Q: The target is a type II toxin-antitoxin system HicB family antitoxin from Erysipelotrichaceae.

Target sequence: MATYPVVVTKEGRMFVVLFPDFNGMSAFGETFEKALDKGADALKATLRLLKRDGEKFPRASDAKRLDLVKILRERSLNPAQETRITAISVDVDS

Starting nanobody, numbered sequentially along its chain: QVQLVESGGGLVQAGGSLRLSCAASGSILGSYDVGWYRQAPGKQRELVAAIYILDRTNYADSVKGRFTLSRDNAKNTVYLQMNSLKPEDTAVYYCNVKIVRDYWGQGTQVTVSS

A model of the two together, with the target as the first chain:
Amino acid sequence: MATYPVVVTKEGRMFVVLFPDFNGMSAFGETFEKALDKGADALKATLRLLKRDGEKFPRASDAKRLDLVKILRERSLNPAQETRITAISVDVDS
Amino acid sequence: QVQLVESGGGLVQAGGSLRLSCAASGSILGSYDVGWYRQAPGKQRELVAAIYILDRTNYADSVKGRFTLSRDNAKNTVYLQMNSLKPEDTAVYYCNVKIVRDYWGQGTQVTVSS
Repeated sequence: MATYPVVVTKEGRMFVVLFPDFNGMSAFGETFEKALDKGADALKATLRLLKRDGEKFPRASDAKRLDLVKILRERSLNPAQETRITAISVDVDS
Repeated sequence: QVQLVESGGGLVQAGGSLRLSCAASGSILGSYDVGWYRQAPGKQRELVAAIYILDRTNYADSVKGRFTLSRDNAKNTVYLQMNSLKPEDTAVYYCNVKIVRDYWGQGTQVTVSS
């Protein structure tokens, strides 16, 4: 079981899930739940690839220390938008 | 090893078209920023096209209007459609994904003859 913080924001009508510990990864969906489900699938696929390659998993960031303005700006998203921090847990072996 | 595999290169006459594909081991290309780069002999590797968050795209000025980048999430594949090819497009083309570090394919040769 591996758990990472995620930042969820809304861009237009889409919910977007950002992964501070996986720069360049994102997921999106029409609802909060669909976006998180796609995010979980993406995270699981990524960790399976890293495990197969013998790579270490990134250390999970502390959700309390995330710089939300920087994270959103780096992805060309509006930092003034309503933003929610949550977490995604995946079991790499399932 | 994370493996990216480019395909679709070859020899084509000027004005012709090719479609390049990038596939990855694992189902990750739908969730990552993906870039296409090219490198001609004696030149620096240069960004040609990239697909980003929410499927936003960006193109080098030299290929705008001629090249189109797309993503097929069902096939876990990113495509570069290259139209109106010119001899100066001759290069090895690479796809790139940044996960924990930059990952590159071995490249596919595109040769455009006059």

A: All structures and binding changes here come from a model's predictions of the interface, not from measurements.

Q: How does D33L/L54H affect predicted affinity?

A: It falls sharply, and no reliable pose emerges. In CDR1, D33 forms a salt bridge with target R75; in CDR2, L54 rests on target E11, V16 and F28. Losing either the charge or the hydrophobic side chain could be responsible.

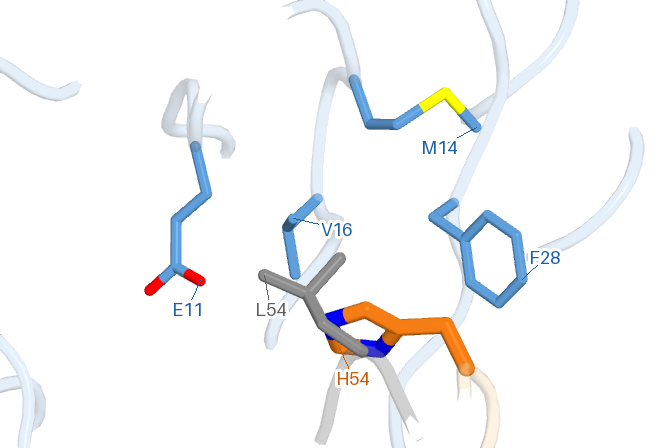
L54H beside target E11, V16 and F28, with the old side chain gray, the new one orange and target residues blue. Dashes in these pictures mark polar contacts in a single prediction; the text counts only contacts that most of the models share.

Q: Does Y32S/I53L show enhanced predicted affinity over the starting design?

A: Yes, and it becomes the current lead. Serine gives up tyrosine's hydrogen bond to target T46 and only grazes G24 and M25. Leucine keeps target R75 but trades V16 and S26 for L77, a plausible hydrophobic partner. Binder I99 also gains a backbone hydrogen bond with target N23. Neither mutation can be credited alone.

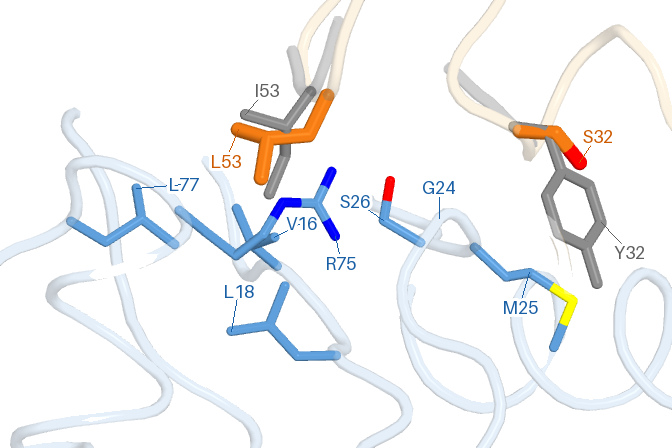
Y32S and I53L with target G24, M25, R75 and L77.

Q: Is G26V/D33L expected to improve binding?

A: No, it makes it much worse. Valine adds packing against target L49, but leucine loses the R75 salt bridge and the backbone hydrogen bond with target G24. The binder's N-terminal region sheds hydrogen bonds too.

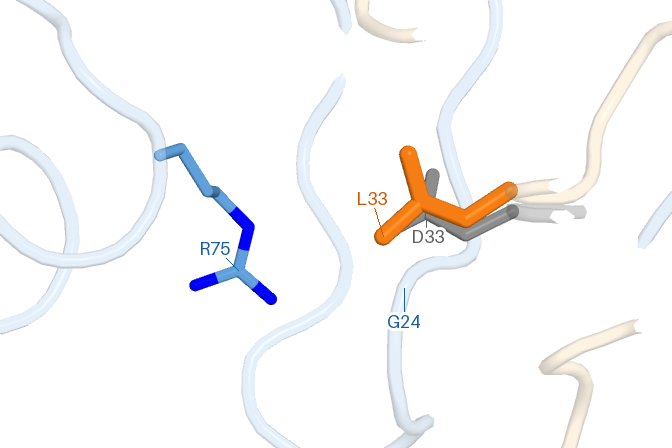
D33L beside target G24 and R75.

Q: Is S31L predicted to bind more tightly than the current lead?

A: No, far less tightly. This CDR1 position keeps its backbone pairing with target S26 and gains contact with A42, while binder S25 loses one hydrogen bond to target R52. That hardly explains the drop, though leucine may be too bulky here.

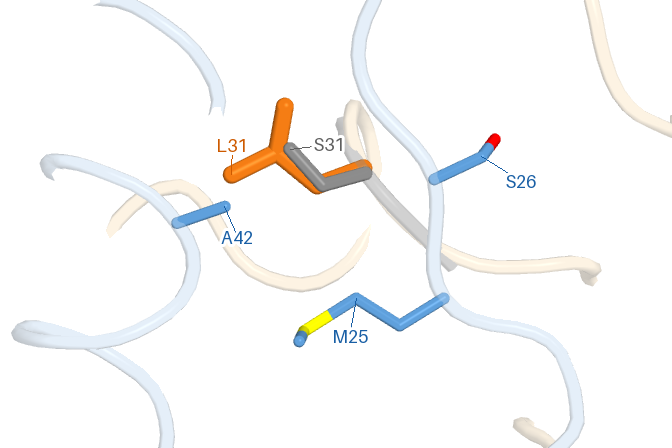
S31L with target M25, S26 and A42.

Q: What is the computed effect of Y52K on affinity?

A: Nothing discernible, so the lead stays. Neither side chain at this CDR2 position touches the target consistently.

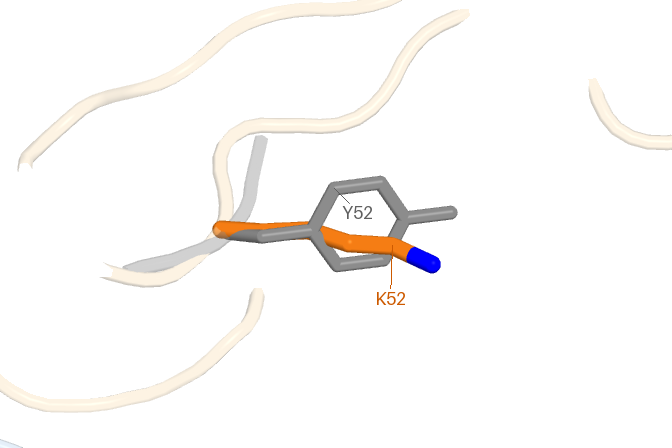
Y52K, with no target residue close enough to draw.

Q: Does G26R/R56I enhance modelled affinity?

A: No, it is greatly diminished, with no dependable pose. Binder G26 only brushes target L49, but R56 in CDR2 makes a salt bridge with target E11 and a hydrogen bond to the S76 backbone. Isoleucine's side chain can supply neither.

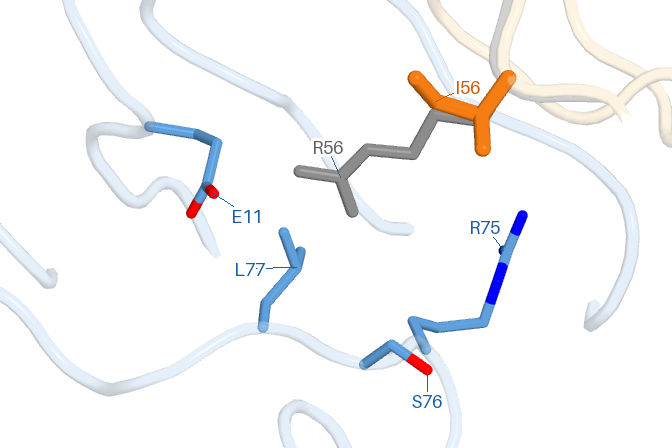
R56I, overlaid on the lead's pose, with target E11 and S76.

Q: Does G30S/K98Y/V100T improve predicted binding?

A: No, it is far worse. Position 30 makes no steady contact either way. In CDR3, position 98 shifts from target G24 to N23, and position 100 from F22 and P58 to L50. Binder V2 and S25 lose backbone hydrogen bonds, but the responsible mutation is unclear.

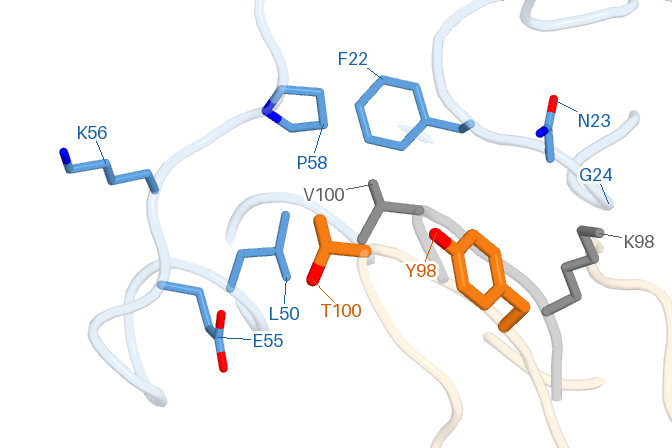
K98Y and V100T with target F22, N23, G24, L50 and P58.

Q: Should R56M/K98L bind more tightly, according to the model?

A: No, much less tightly, and its placement is uncertain. The binder gives up both the arginine that pairs with target E11 and the lysine lying against G24. Methionine is long and flexible but has no charge to offer the glutamate.

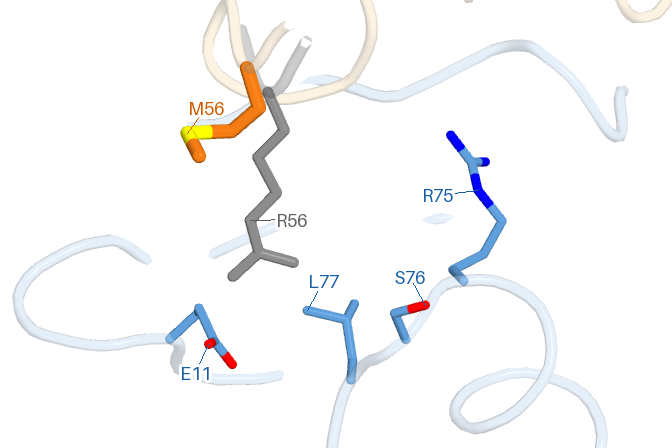
R56M, overlaid on the lead's pose, with target E11 and S76.

Q: What happens to predicted affinity with I99V?

A: It decreases. This CDR3 residue loses just one carbon and keeps its backbone hydrogen bond with target N23, so the contacts offer no explanation.

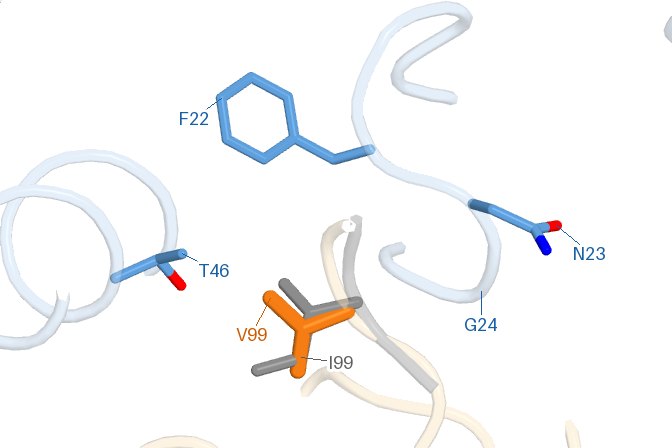
I99V with target F22, N23 and G24.

Q: Does L54Y/I99V/Y103K show higher computed affinity?

A: No, far lower, without a trustworthy pose. Tyrosine may fit poorly where leucine nestles among target E11, M14, V16 and F28. However, I99V is already unfavorable, and Y103K replaces a CDR3 residue that hydrogen-bonds to target E55.

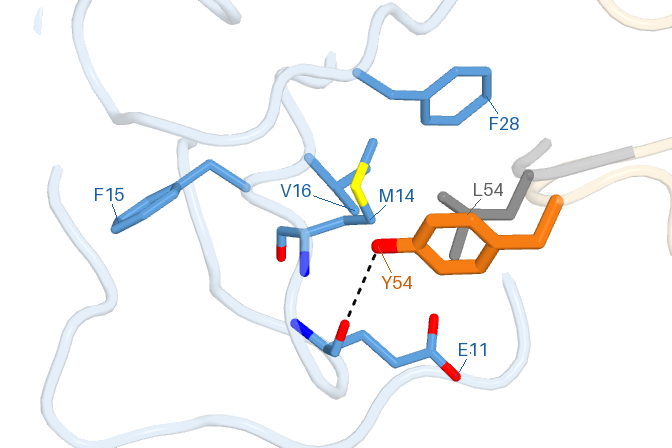
L54Y with target E11, M14, V16 and F28.

Q: Does I28F improve binding in the model?

A: No, it worsens it. Both CDR1 side chains lean on target L49, but binder S25 loses its hydrogen bonds to target R52, and V2 loses one to E55. The larger ring may nudge these neighbors out of position.

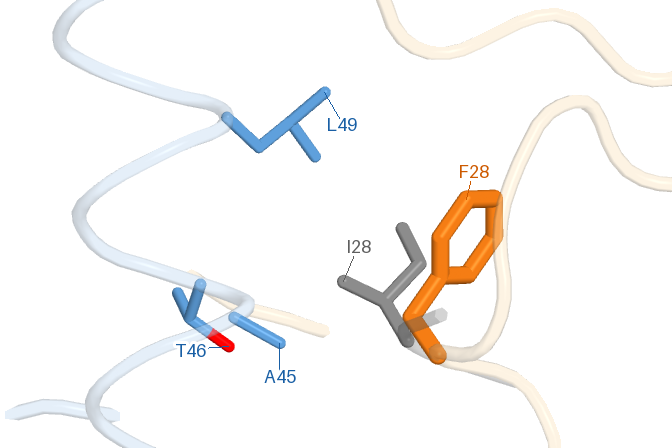
I28F with target A45, T46 and L49.

Q: Is I28N/R56S/K98Q expected to bind more tightly?

A: No, far less tightly, and the model cannot place it confidently. Polar asparagine is a poor match for target L49, serine cannot form the E11 salt bridge, and the lysine against G24 is gone. Any of these could contribute.

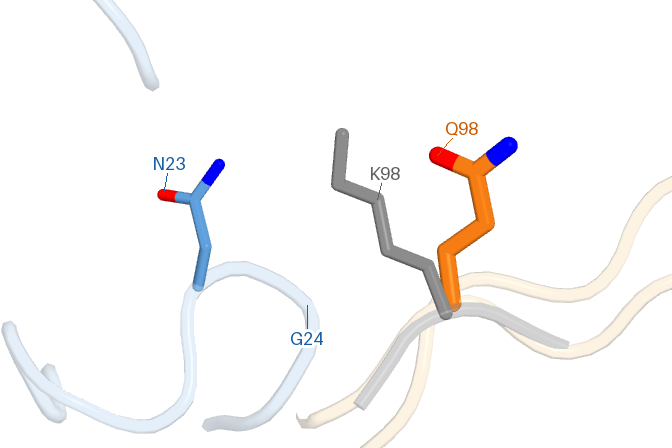
K98Q, overlaid on the lead's pose, with target N23 and G24.

Q: How does G26W/Y103K change modelled affinity?

A: It goes down. Lysine turns the hydrogen bond with target E55 into a salt bridge, but tryptophan only skims A45, and binder S25 loses its hydrogen bonds to target R52. A new charge pair does not guarantee a better interface.

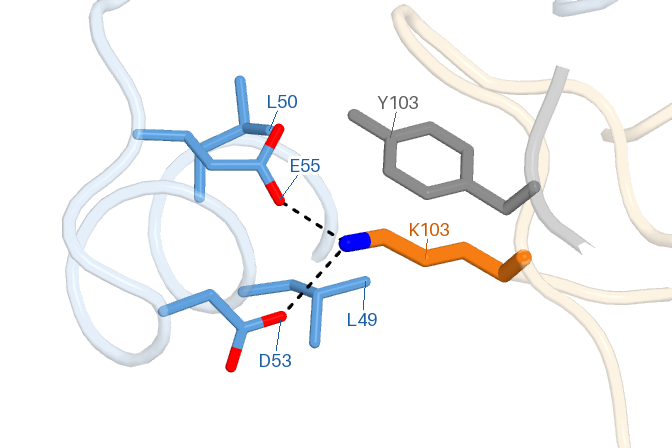
Y103K with target L50, D53 and E55.

Q: Does S32W/K98R/V100T enhance predicted affinity?

A: Yes, and this candidate becomes the current lead. Where serine makes little contact, tryptophan covers target F22, G24, M25 and T46 and hydrogen-bonds to T46. Its broad ring and NH donor plausibly suit this mixed surface, though the mutation is not isolated. R98 only grazes target N23, T100 meets L50, and binder I99 and Y103 lose their hydrogen bonds.

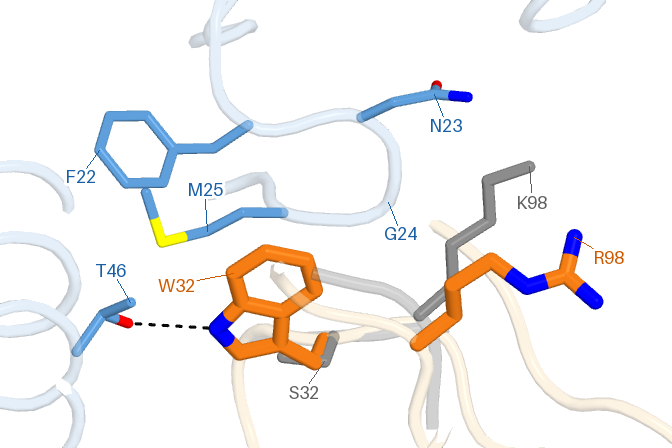
S32W and K98R with target F22, N23, G24, M25 and T46.

Q: Does Y103N improve computed binding?

A: Yes, making it the current lead. The tyrosine now only brushes target L50, D53 and E55, and asparagine makes no steady contact. Instead, binder Q1 settles against L50 and E55 and hydrogen-bonds to E55, although V2 loses a bond to D53. Removing the ring may make room for the N-terminus.

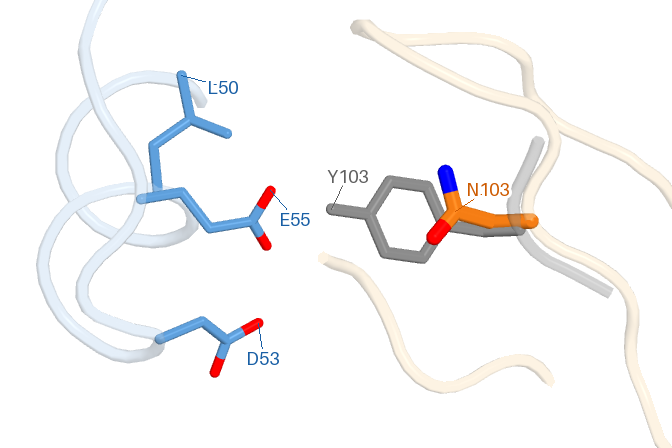
Y103N with target L50, D53 and E55.

Q: Does the model have S27Y/D33N binding more tightly?

A: No, much less tightly. Tyrosine in CDR1 takes over target L49 from binder I28. Asparagine preserves the contacts with target G24 but loses the R75 salt bridge, suggesting that charge matters at position 33, though S27Y may share the blame.

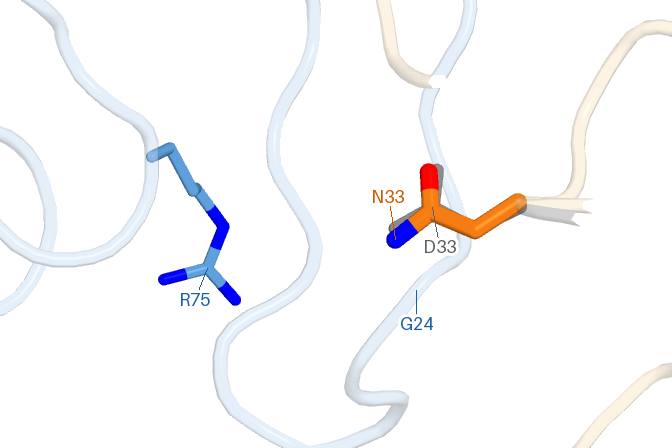
D33N beside target G24 and R75.

Q: What does W32M/D55N/R98K do to predicted affinity?

A: It drops steeply. Methionine keeps target M25 and T46 but loses F22, G24 and the hydrogen bond. N55 in CDR2 only skims target F28, and K98 lies against N23. The shrunken contact at position 32 is a plausible cause.

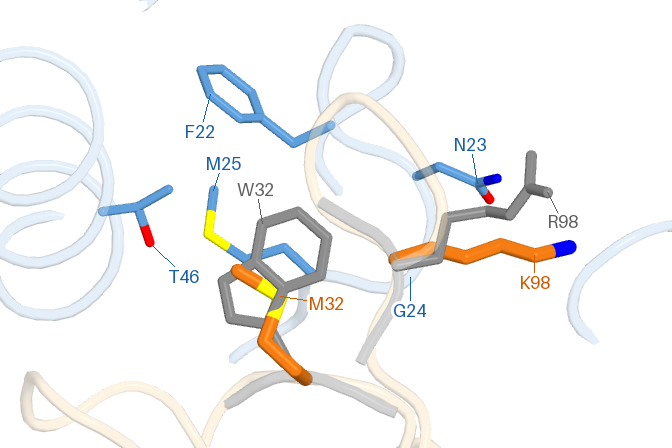
W32M and R98K with target F22, N23, G24, M25 and T46.

Q: Does W32Y/L53I show enhanced affinity in the prediction?

A: No, it is much diminished. Both positions revert to their starting residues. Tyrosine still hydrogen-bonds to target T46 but misses F22, while isoleucine trades L77 for V16 and S26. This supports the lead's pair without separating their contributions.

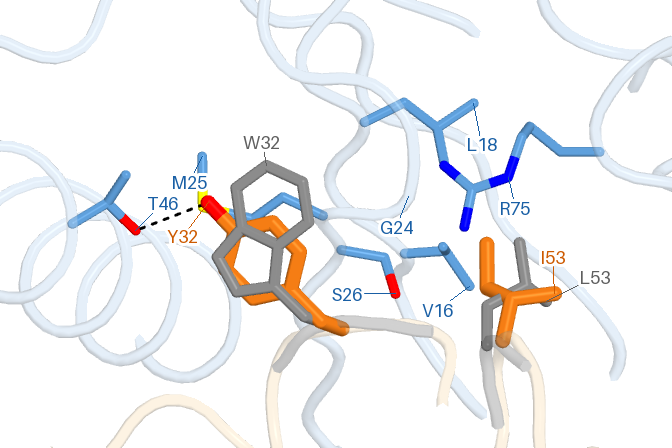
W32Y and L53I with target V16, G24, M25, S26, T46 and R75.

Q: Is G30S/W32Q/R98Y predicted to improve binding?

A: No, it is far worse, with no convincing pose. Glutamine lacks the ring that spans target F22 to T46. Positions 30 and 98 have little contact to lose, but serine and tyrosine there also appear together in an earlier unfavorable candidate.

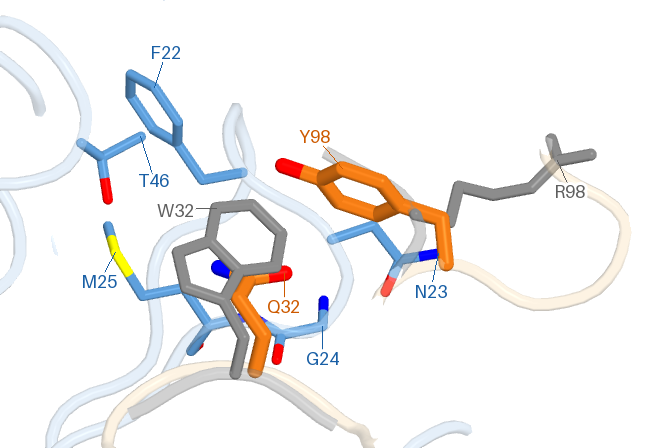
W32Q and R98Y, overlaid on the lead's pose, with target F22, N23, G24, M25 and T46.

Q: Which design is best overall?

A: The one carrying Y32W/I53L/K98R/V100T/Y103N relative to the start. It has far better predicted binding and a confidently modelled interface.

Final sequence: QVQLVESGGGLVQAGGSLRLSCAASGSILGSWDVGWYRQAPGKQRELVAAIYLLDRTNYADSVKGRFTLSRDNAKNTVYLQMNSLKPEDTAVYYCNVRITRDNWGQGTQVTVSS

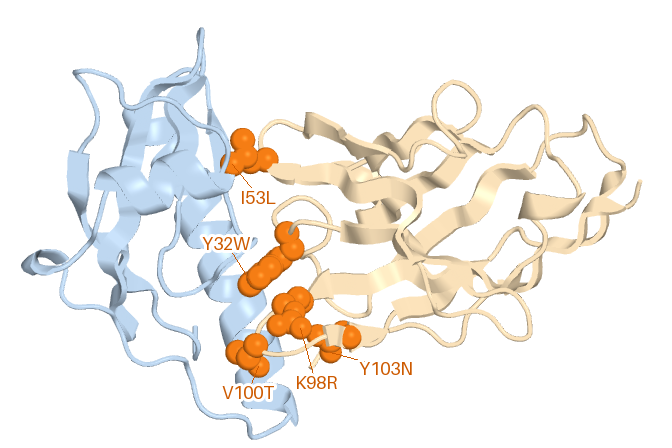
The final complex, with the target pale blue, the binder pale orange and side chains that differ from the start as orange spheres.

Q: What does this target want from a binder?

A: The predictions favor a CDR1 that pairs its backbone with target G24 and S26, with small S31, I28 against target L49, and tryptophan at 32 covering F22, G24, M25 and T46. In CDR2, they favor leucine at 53 against target R75 and L77, and at 54 against M14, V16 and F28.

Three salt bridges accompany this packing: binder D33 to target R75, R56 to target E11, and R101 to target E55. Every candidate replacing D33, L54 or R56 fares far worse, though always alongside other mutations, and R101 is untested. With tryptophan at 32, a smaller residue at 103 is favored, apparently letting binder Q1 reach target L50 and E55.

The predictions argue against neutralizing D33 or R56, enlarging S31 or I28, shortening I99 and, less certainly, adding bulk at binder G26.